Designing a minibinder against a PilZ domain protein

The surface this binder covers has two main parts: a patch of strands and nearby loops, and a helix that displays aromatic, aliphatic and polar side chains. It belongs to a PilZ domain protein from Geobacteraceae, and the binder is a helical miniprotein of 76 residues.

Target sequence: MTLSAYREVILSSKSDDEAAILAIFRDVFAREPNALFSLLNIYKELPICNNATIFDIKGKNIEFQATPLQIAAIANGTETIIQAPFFNMSVMGQMVYLDLPHQLVSLGKFSYAEVLIDKRNTVRVKLRIPLNVMLHADGKTIPGVVRDISLGGCSLTTLLGADLEAAEDLSLHIKILNEGKVVEIDVPAKVVRVGPGPPHDCAMMFQHTSESERILSVFIYQRQLEIIRELREKA

Starting binder: GKKELIKRAKKLIKLIEKFKKEVNAIKDNPTEEQEKEIKDKMGYLLRELNIVRNSDKKLHLLAAILHVQILEIVVE

Predicted starting complex, target first:
Amino acid sequence: MTLSAYREVILSSKSDDEAAILAIFRDVFAREPNALFSLLNIYKELPICNNATIFDIKGKNIEFQATPLQIAAIANGTETIIQAPFFNMSVMGQMVYLDLPHQLVSLGKFSYAEVLIDKRNTVRVKLRIPLNVMLHADGKTIPGVVRDISLGGCSLTTLLGADLEAAEDLSLHIKILNEGKVVEIDVPAKVVRVGPGPPHDCAMMFQHTSESERILSVFIYQRQLEIIRELREKA
Amino acid sequence: GKKELIKRAKKLIKLIEKFKKEVNAIKDNPTEEQEKEIKDKMGYLLRELNIVRNSDKKLHLLAAILHVQILEIVVE
């Protein structure tokens, strides 16, 4: 199961909540037409966040003037989180349309949302190609697949969740491409959670050596730049 | 305390804005020295950001956002 960055929250009803959110947008635009809103989208695990202003309000839809990168993230990423001091809770909206020549994006179908960011200390990336890894757990070898990774840990899918959950000493053997060369590292780790299965979706926390930290930092940094360049090409 | 962390985070945001202006001023092919200076300053900002991130869980989202914004500047 993929962990979601957002969770919809219903305070009254979907329609009542949407009406309340729209009333706030309308009040702010009338009184403070240049007010700043933070737009947040998750693109391949990276949080893309830039300021936007309301250009116009058309019925139940809000036209935001935003940066090209943010508009690309709205078009290609998750639903948009809208944050501003005018709201008591984060607001989630869906893209209705784009007007790229004028740097406008229309958002609608608003709801309240909770942002579920407190999962790791470090920025995660989605891997271009999932990594097949071998976990060494108390003398056993457990195959697994990693689809996203941070310096602090990763998510992993395996068929052998019970063996993993029981392990006290654990390391991941990872084969990655660093600066054009294949590099193999062993990363000491602990299990944070083993999901139901099989296949089991697991969360792992890394306990780096100096070597594993250095090598993985370079790999993750290069992947982060890759994702941002990719997103910019779509803007 | 907490007031100190907030002050540190605000200072870091200002340093990131200054960094953006410095990078934007280098529009054409940067010299080898300019590229090194950019990478050194980026490294400094990311290290300071990591200190803030590790000091308070409430700052994890802000730290992640600022981390990506620093990378956006460099990719530009």

The structures and effects on binding described here are a prediction model's plausible guesses, and none has been measured. Each variant is built on the running best and compared with it. Mutated residues are always the binder's, and the residues they contact are the target's.

Variant 1. What does R53E/I65R do to the starting design? Arg53, in the binder's second helix, hydrogen-bonds to the backbone of Asn121, while Ile65, in the third, rests on Pro47 and Cys49. Prediction: the variant binds much more tightly and becomes the running best. Glu53 has no lasting contact, and Arg65 lies along Cys49 and Asn50. The pose shifts, bringing binder Lys39, Met42 and Leu46 against Gln222, Leu225 and Tyr221, respectively. This reseating may explain the gain, but neither mutation can be credited alone.

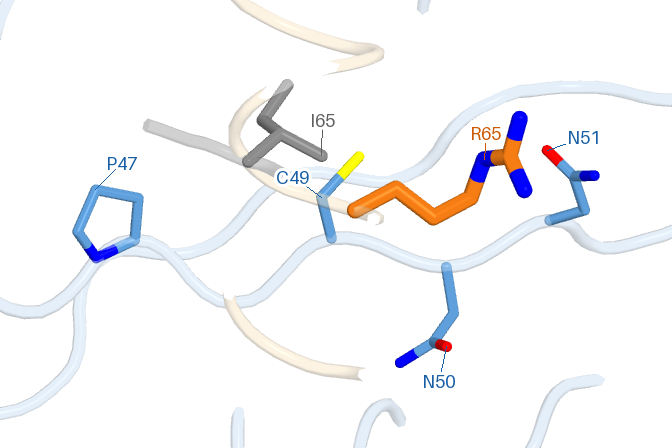
I65R beside Pro47, Cys49, Asn50 and Asn51, with the old side chain gray, the new one orange and target residues blue. These views use one predicted model apiece and draw its polar contacts as dashes; the text follows the consensus of the predictions, so the two can differ.

Variant 2. How does V68I/V74D fare? Both valines are in the third helix, Val68 against Ile48 and Val74 against Leu225. Prediction: affinity is expected to fall sharply. Ile68 still meets Ile48 and Asp74 hydrogen-bonds to Tyr221, but binder Met42 and Val75 lose Leu225. A charge beside that leucine may be costly, or isoleucine may be too large at 68.

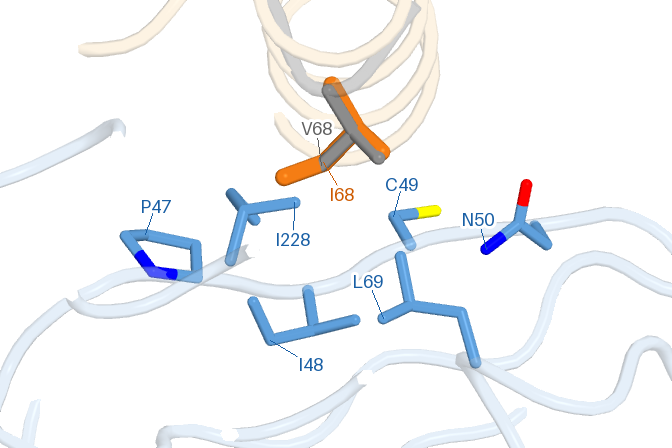
V68I with target residues Pro47 to Asn50, Leu69 and Ile228.

Variant 3. What follows from A64M/R65I? Ala64 only grazes Pro47 and Cys49, and its neighbor Arg65 contacts Cys49 and Asn50. Prediction: the pair is expected to be very damaging. The model finds no reliable placement for the binder, so there are no new contacts to interpret. Crowding at 64 and loss of the arginine are both possible causes.

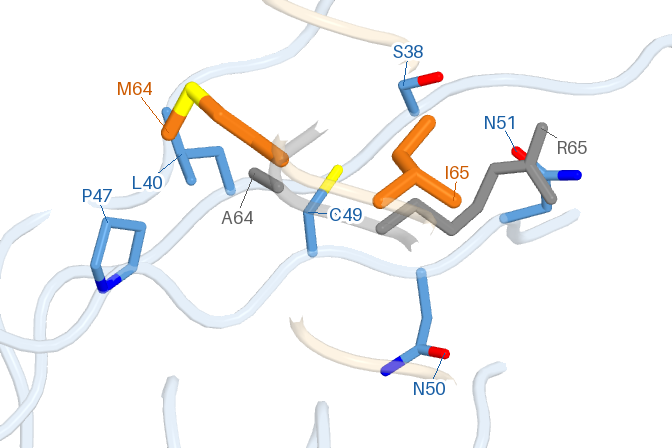
A64M/R65I laid onto the earlier design's pose, near target Leu40, Pro47 and Cys49 to Asn51.

Variant 4. What if the same positions take polar amides, A64N/R65Q? Again Ala64 starts at the edge of Pro47 and Cys49, and Arg65 on Cys49 and Asn50. Prediction: the variant binds far more weakly. Asn64 presses against Pro47 and Cys49, and Gln65 hydrogen-bonds to Ser38 and Asn51, but the Lys39 bond to target Gln222 disappears, as does the Leu61 contact with target Leu40. New hydrogen bonds apparently do not make up for a disturbed fit.

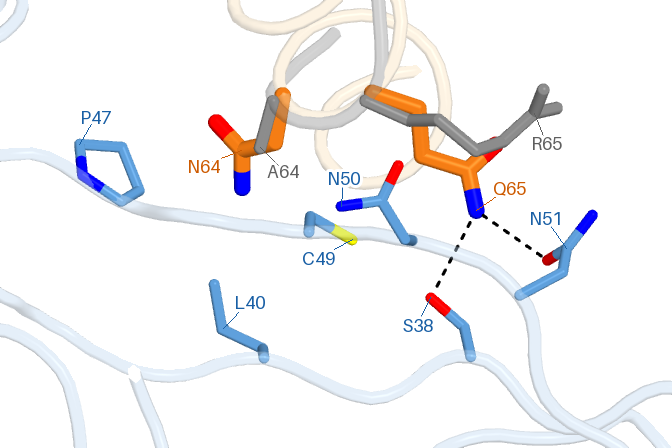
A64N/R65Q with target Ser38, Leu40, Pro47 and Cys49 to Asn51.

Variant 5. What is the effect of R47S/A64K? Arg47, in the second helix, brushes Glu213, Ser217 and Tyr221, and Ala64 brushes Pro47 and Cys49. Prediction: this is expected to hurt badly. Ser47 only skims Tyr221 and Lys64 lies on Pro47 and Cys49, while contacts with Gln222 and Arg232 are lost elsewhere. Methionine, asparagine and lysine at 64 all accompany large predicted losses, suggesting little room there, although each comes with another mutation.

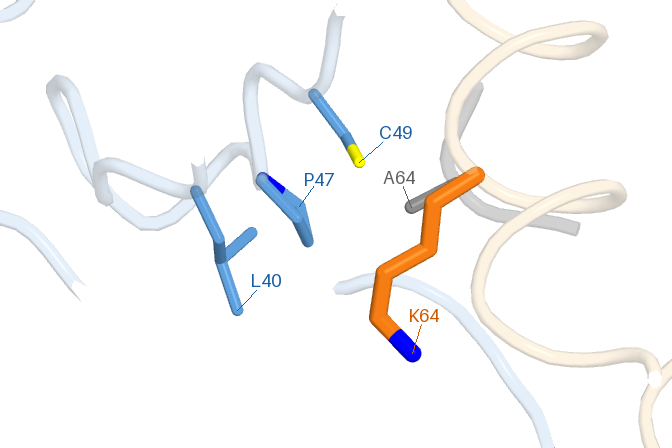
A64K beside target Leu40, Pro47 and Cys49.

Variant 6. How does H67R/V68T change things? In the third helix, His67 touches Val123 and hydrogen-bonds to Gln224, while Val68 sits against Ile48. Prediction: the pair is expected to enhance affinity, and it joins the running best. Arg67 keeps the Val123 contact but not the Gln224 bond, and Thr68 hydrogen-bonds to the backbone of Cys49. Threonine is about the size of valine and adds a hydroxyl suited to exposed strand backbone, a plausible but unisolated source of the gain.

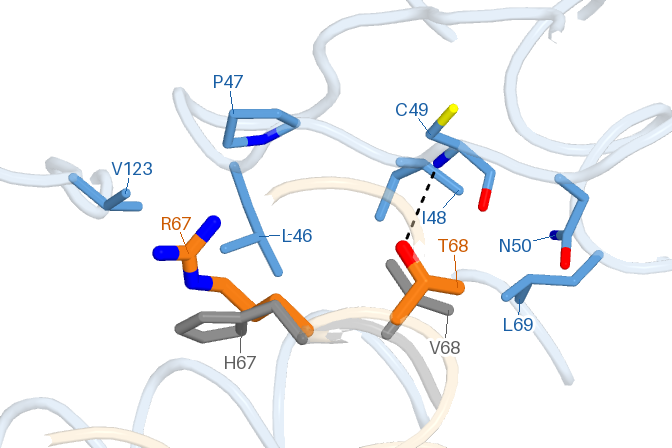
H67R/V68T with target Leu46 to Asn50, Leu69 and Val123.

Variant 7. What about L61Q/V74I? Leu61, early in the third helix, lies on Leu40 and Gln83, and Val74 on Leu225. Prediction: affinity is essentially unchanged, and the running best stays. Gln61 hydrogen-bonds to Ser38 and the backbone of Ile81 while keeping the leucine's partners, and Ile74 remains on Leu225. The new bonds may merely repay the cost of taking an amide out of water.

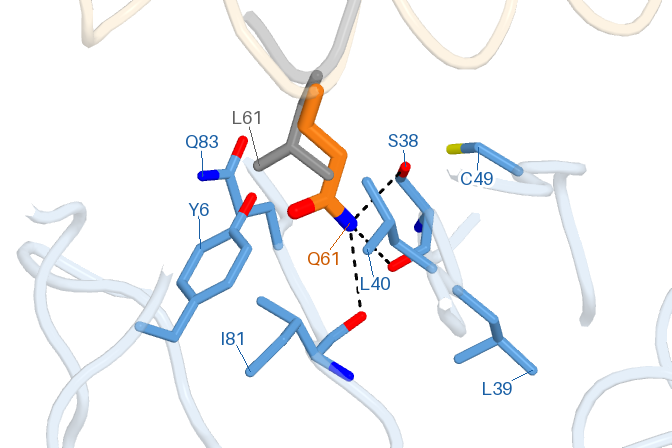
L61Q among target residues including Ser38, Leu40, Ile81 and Gln83.

Variant 8. What happens with G43F/N50M? Binder Gly43 and Asn50, both in the second helix, make only glancing contact with Tyr221. Prediction: the mutations are expected to be tolerated without benefit, so they are not kept. Phe43 covers Val218, Tyr221 and Gln222, and Met50 reaches Leu151. The contacts do not explain why this extra coverage brings no gain.

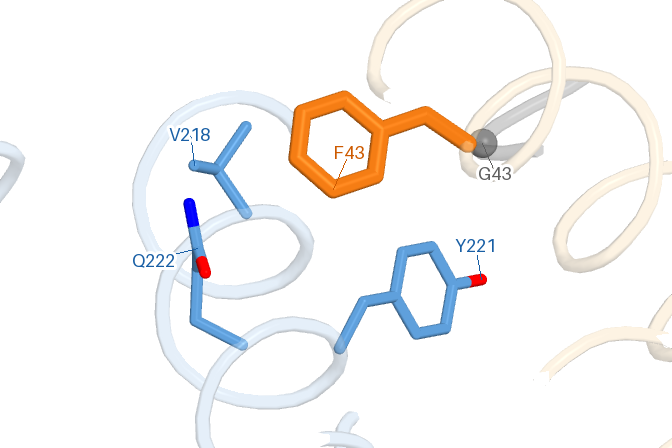
G43F with target Val218, Tyr221 and Gln222.

Variant 9. Does L61V/E72L make a difference? Leu61 contacts Leu40 and Gln83, and Glu72, further along the third helix, rests on Leu69. Prediction: the variant binds about as tightly as the running best, which stands. Val61 keeps the same partners, and Leu72 adds Ile228 to Leu69. Both positions seem to allow some variety.

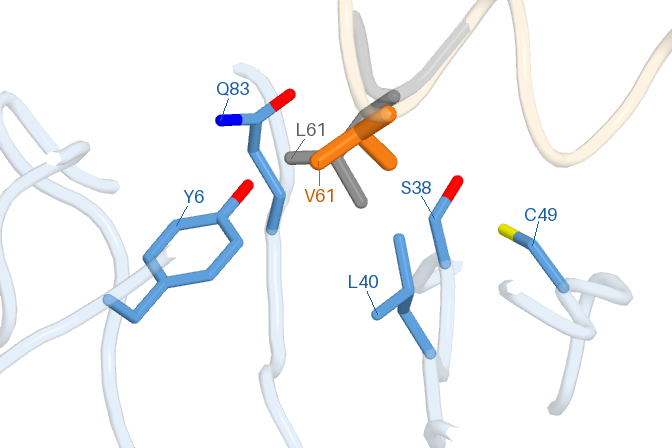
L61V with target Tyr6, Ser38, Leu40, Cys49 and Gln83.

Variant 10. What comes of L46F/S55W? In the second helix, Leu46 leans on Tyr221, while Ser55 has no regular partner on the target. Prediction: the pair is expected to reduce affinity. Phe46 still meets Tyr221, Trp55 finds no partner either, and binder Met42 loses Leu225. The larger ring at 46 may nudge the helices apart, though an effect of the tryptophan cannot be excluded.

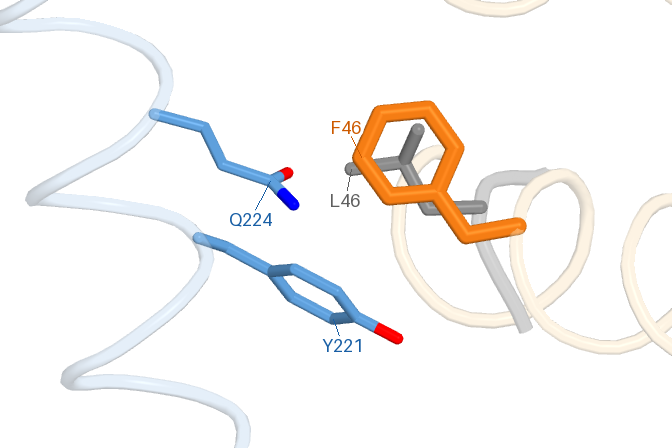
L46F beside target Tyr221 and Gln224.

Variant 11. How is H60F/L71N received? In the third helix, His60 touches Tyr6, and Leu71 nestles among Gln224, Leu225 and Ile228. Prediction: the variant binds more weakly. Phe60 trades Tyr6 for Leu40, Pro47 and Val115, and Asn71 keeps Leu225 and Ile228 but loses Gln224. A polar amide against those aliphatic side chains is a likely cost, though the swap at 60 may contribute.

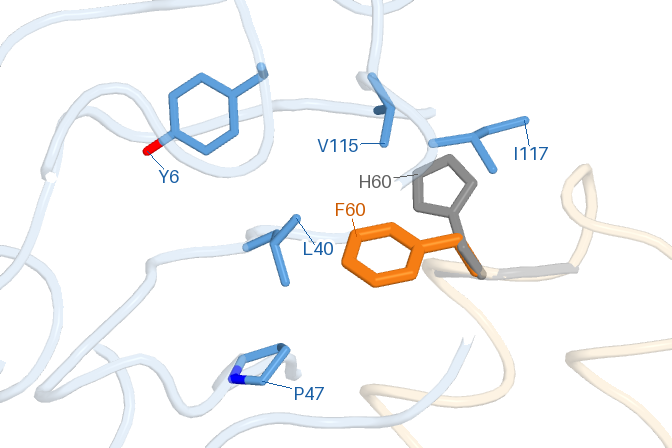
H60F with target Tyr6, Leu40, Pro47, Val115 and Ile117.

Variant 12. What does E53Q/T68A do? Glu53 just brushes Val123, and Thr68 hydrogen-bonds to the Cys49 backbone. Prediction: a large loss of affinity is expected. Gln53 is as marginal a contact as the glutamate, while Ala68 hardly reaches Cys49. Losing both the hydroxyl and some bulk at 68 is the likelier cause, although the charge at 53 also changes.

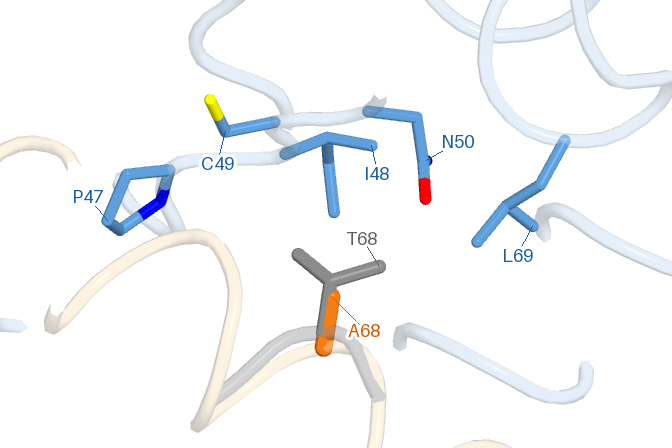
T68A with target Pro47 to Asn50 and Leu69.

Variant 13. What is the result of N50H/R65I? Binder Asn50 skims Tyr221, and Arg65 lies against Cys49. Prediction: the pair is expected to be severely damaging. The model cannot settle on a bound arrangement. Both variants that restore isoleucine at 65 end this way, which suggests that the shifted pose depends on the arginine, though neither tests it alone.

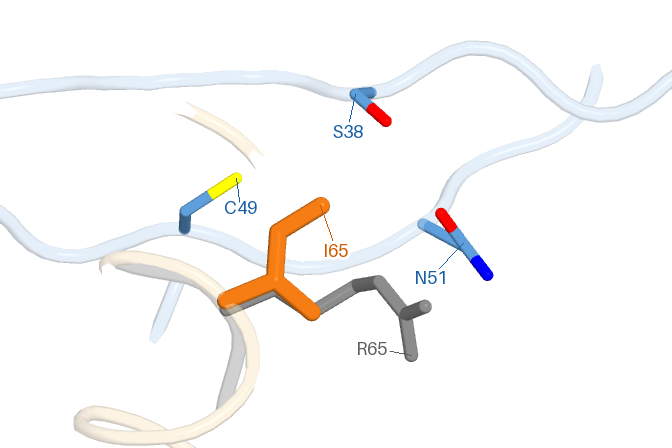
R65I laid onto the earlier design's pose, with target Ser38, Cys49 and Asn51.

Variant 14. Where does P30R/K39F lead? Pro30 is in a loop with no consistent target contact, and Lys39, in the second helix, by now only grazes Gln222. Prediction: the pair is expected to help, and the variant becomes the running best. Arg30 stays clear of the target, while Phe39 spreads over Val218, Tyr221, Gln222 and Leu225. The ring probably supplies the gain by covering a largely nonpolar helix face. Unlike Phe43 in variant 8, it reaches Leu225.

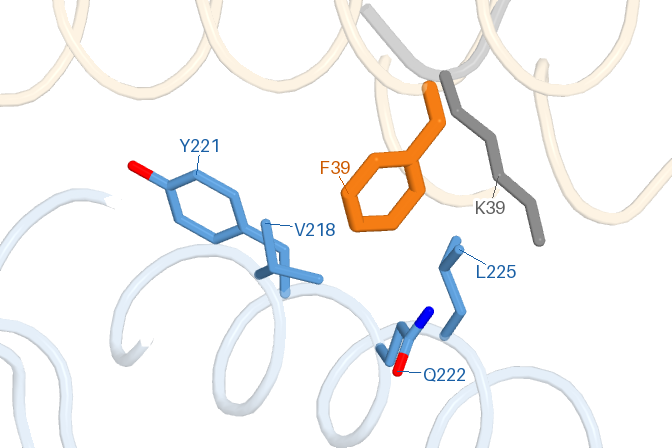
K39F with target Val218, Tyr221, Gln222 and Leu225.

Variant 15. What does V75K/E76Y do at the binder's C-terminus? Val75 fits among Leu225, Ile228, Arg229 and Arg232, and Glu76 forms a salt bridge with Arg232. Prediction: the variant binds more weakly and is set aside. Lys75 and Tyr76 retain only slight contact with Arg232. The pair gives up nonpolar packing and a salt bridge while placing positive charge near arginines, and any of these could matter.

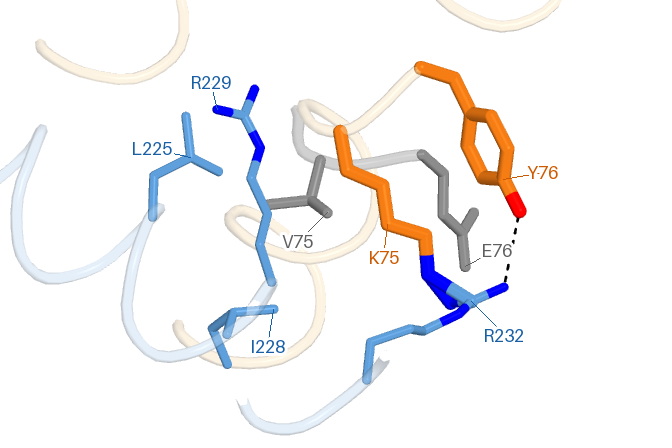
V75K/E76Y with target Leu225, Ile228, Arg229 and Arg232.

The overall best is variant 14, which carries P30R/K39F/R53E/I65R/H67R/V68T. It is predicted to bind much more tightly than the starting design, with a confidently modelled interface.

Final binder: GKKELIKRAKKLIKLIEKFKKEVNAIKDNRTEEQEKEIFDKMGYLLRELNIVENSDKKLHLLAARLRTQILEIVVE

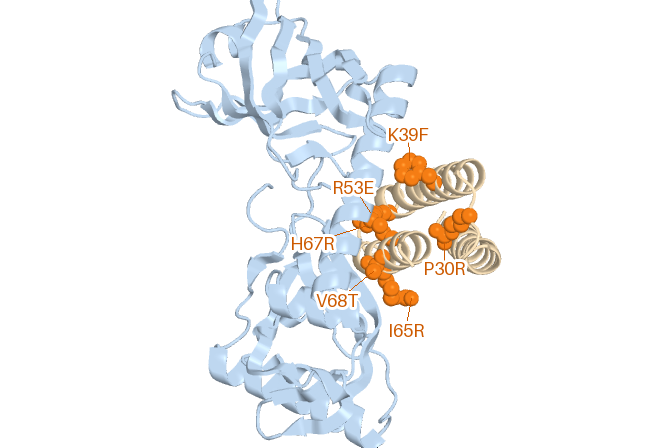
The whole final complex, with the target pale blue, the binder pale orange and side chains that differ from the start as orange spheres.

What does this target want from a binder? Since mutations come in pairs, preferences at single positions are inferences. Along the target helix, the predictions favor nonpolar cover of Tyr221, Leu225 and Ile228: an aromatic ring at binder position 39, Met42 and Leu46 nearby, and aliphatic side chains at 71, 74 and 75. An acidic residue at 76 complements target Arg232. On the strands around target Cys49, they favor arginine at binder position 65, a small residue at 64, and threonine at 68 to bond with the backbone. Binder Arg67 is compatible with target Val123, and positions 61 and 72 appear more permissive.

The predictions argue against enlarging Ala64, replacing Arg65 or Thr68, putting polar or charged groups at 71, 74 or 75, and adding bulk at 46. Extra contacts alone, such as those of binder Phe43 or Gln61, are no assurance of tighter predicted binding.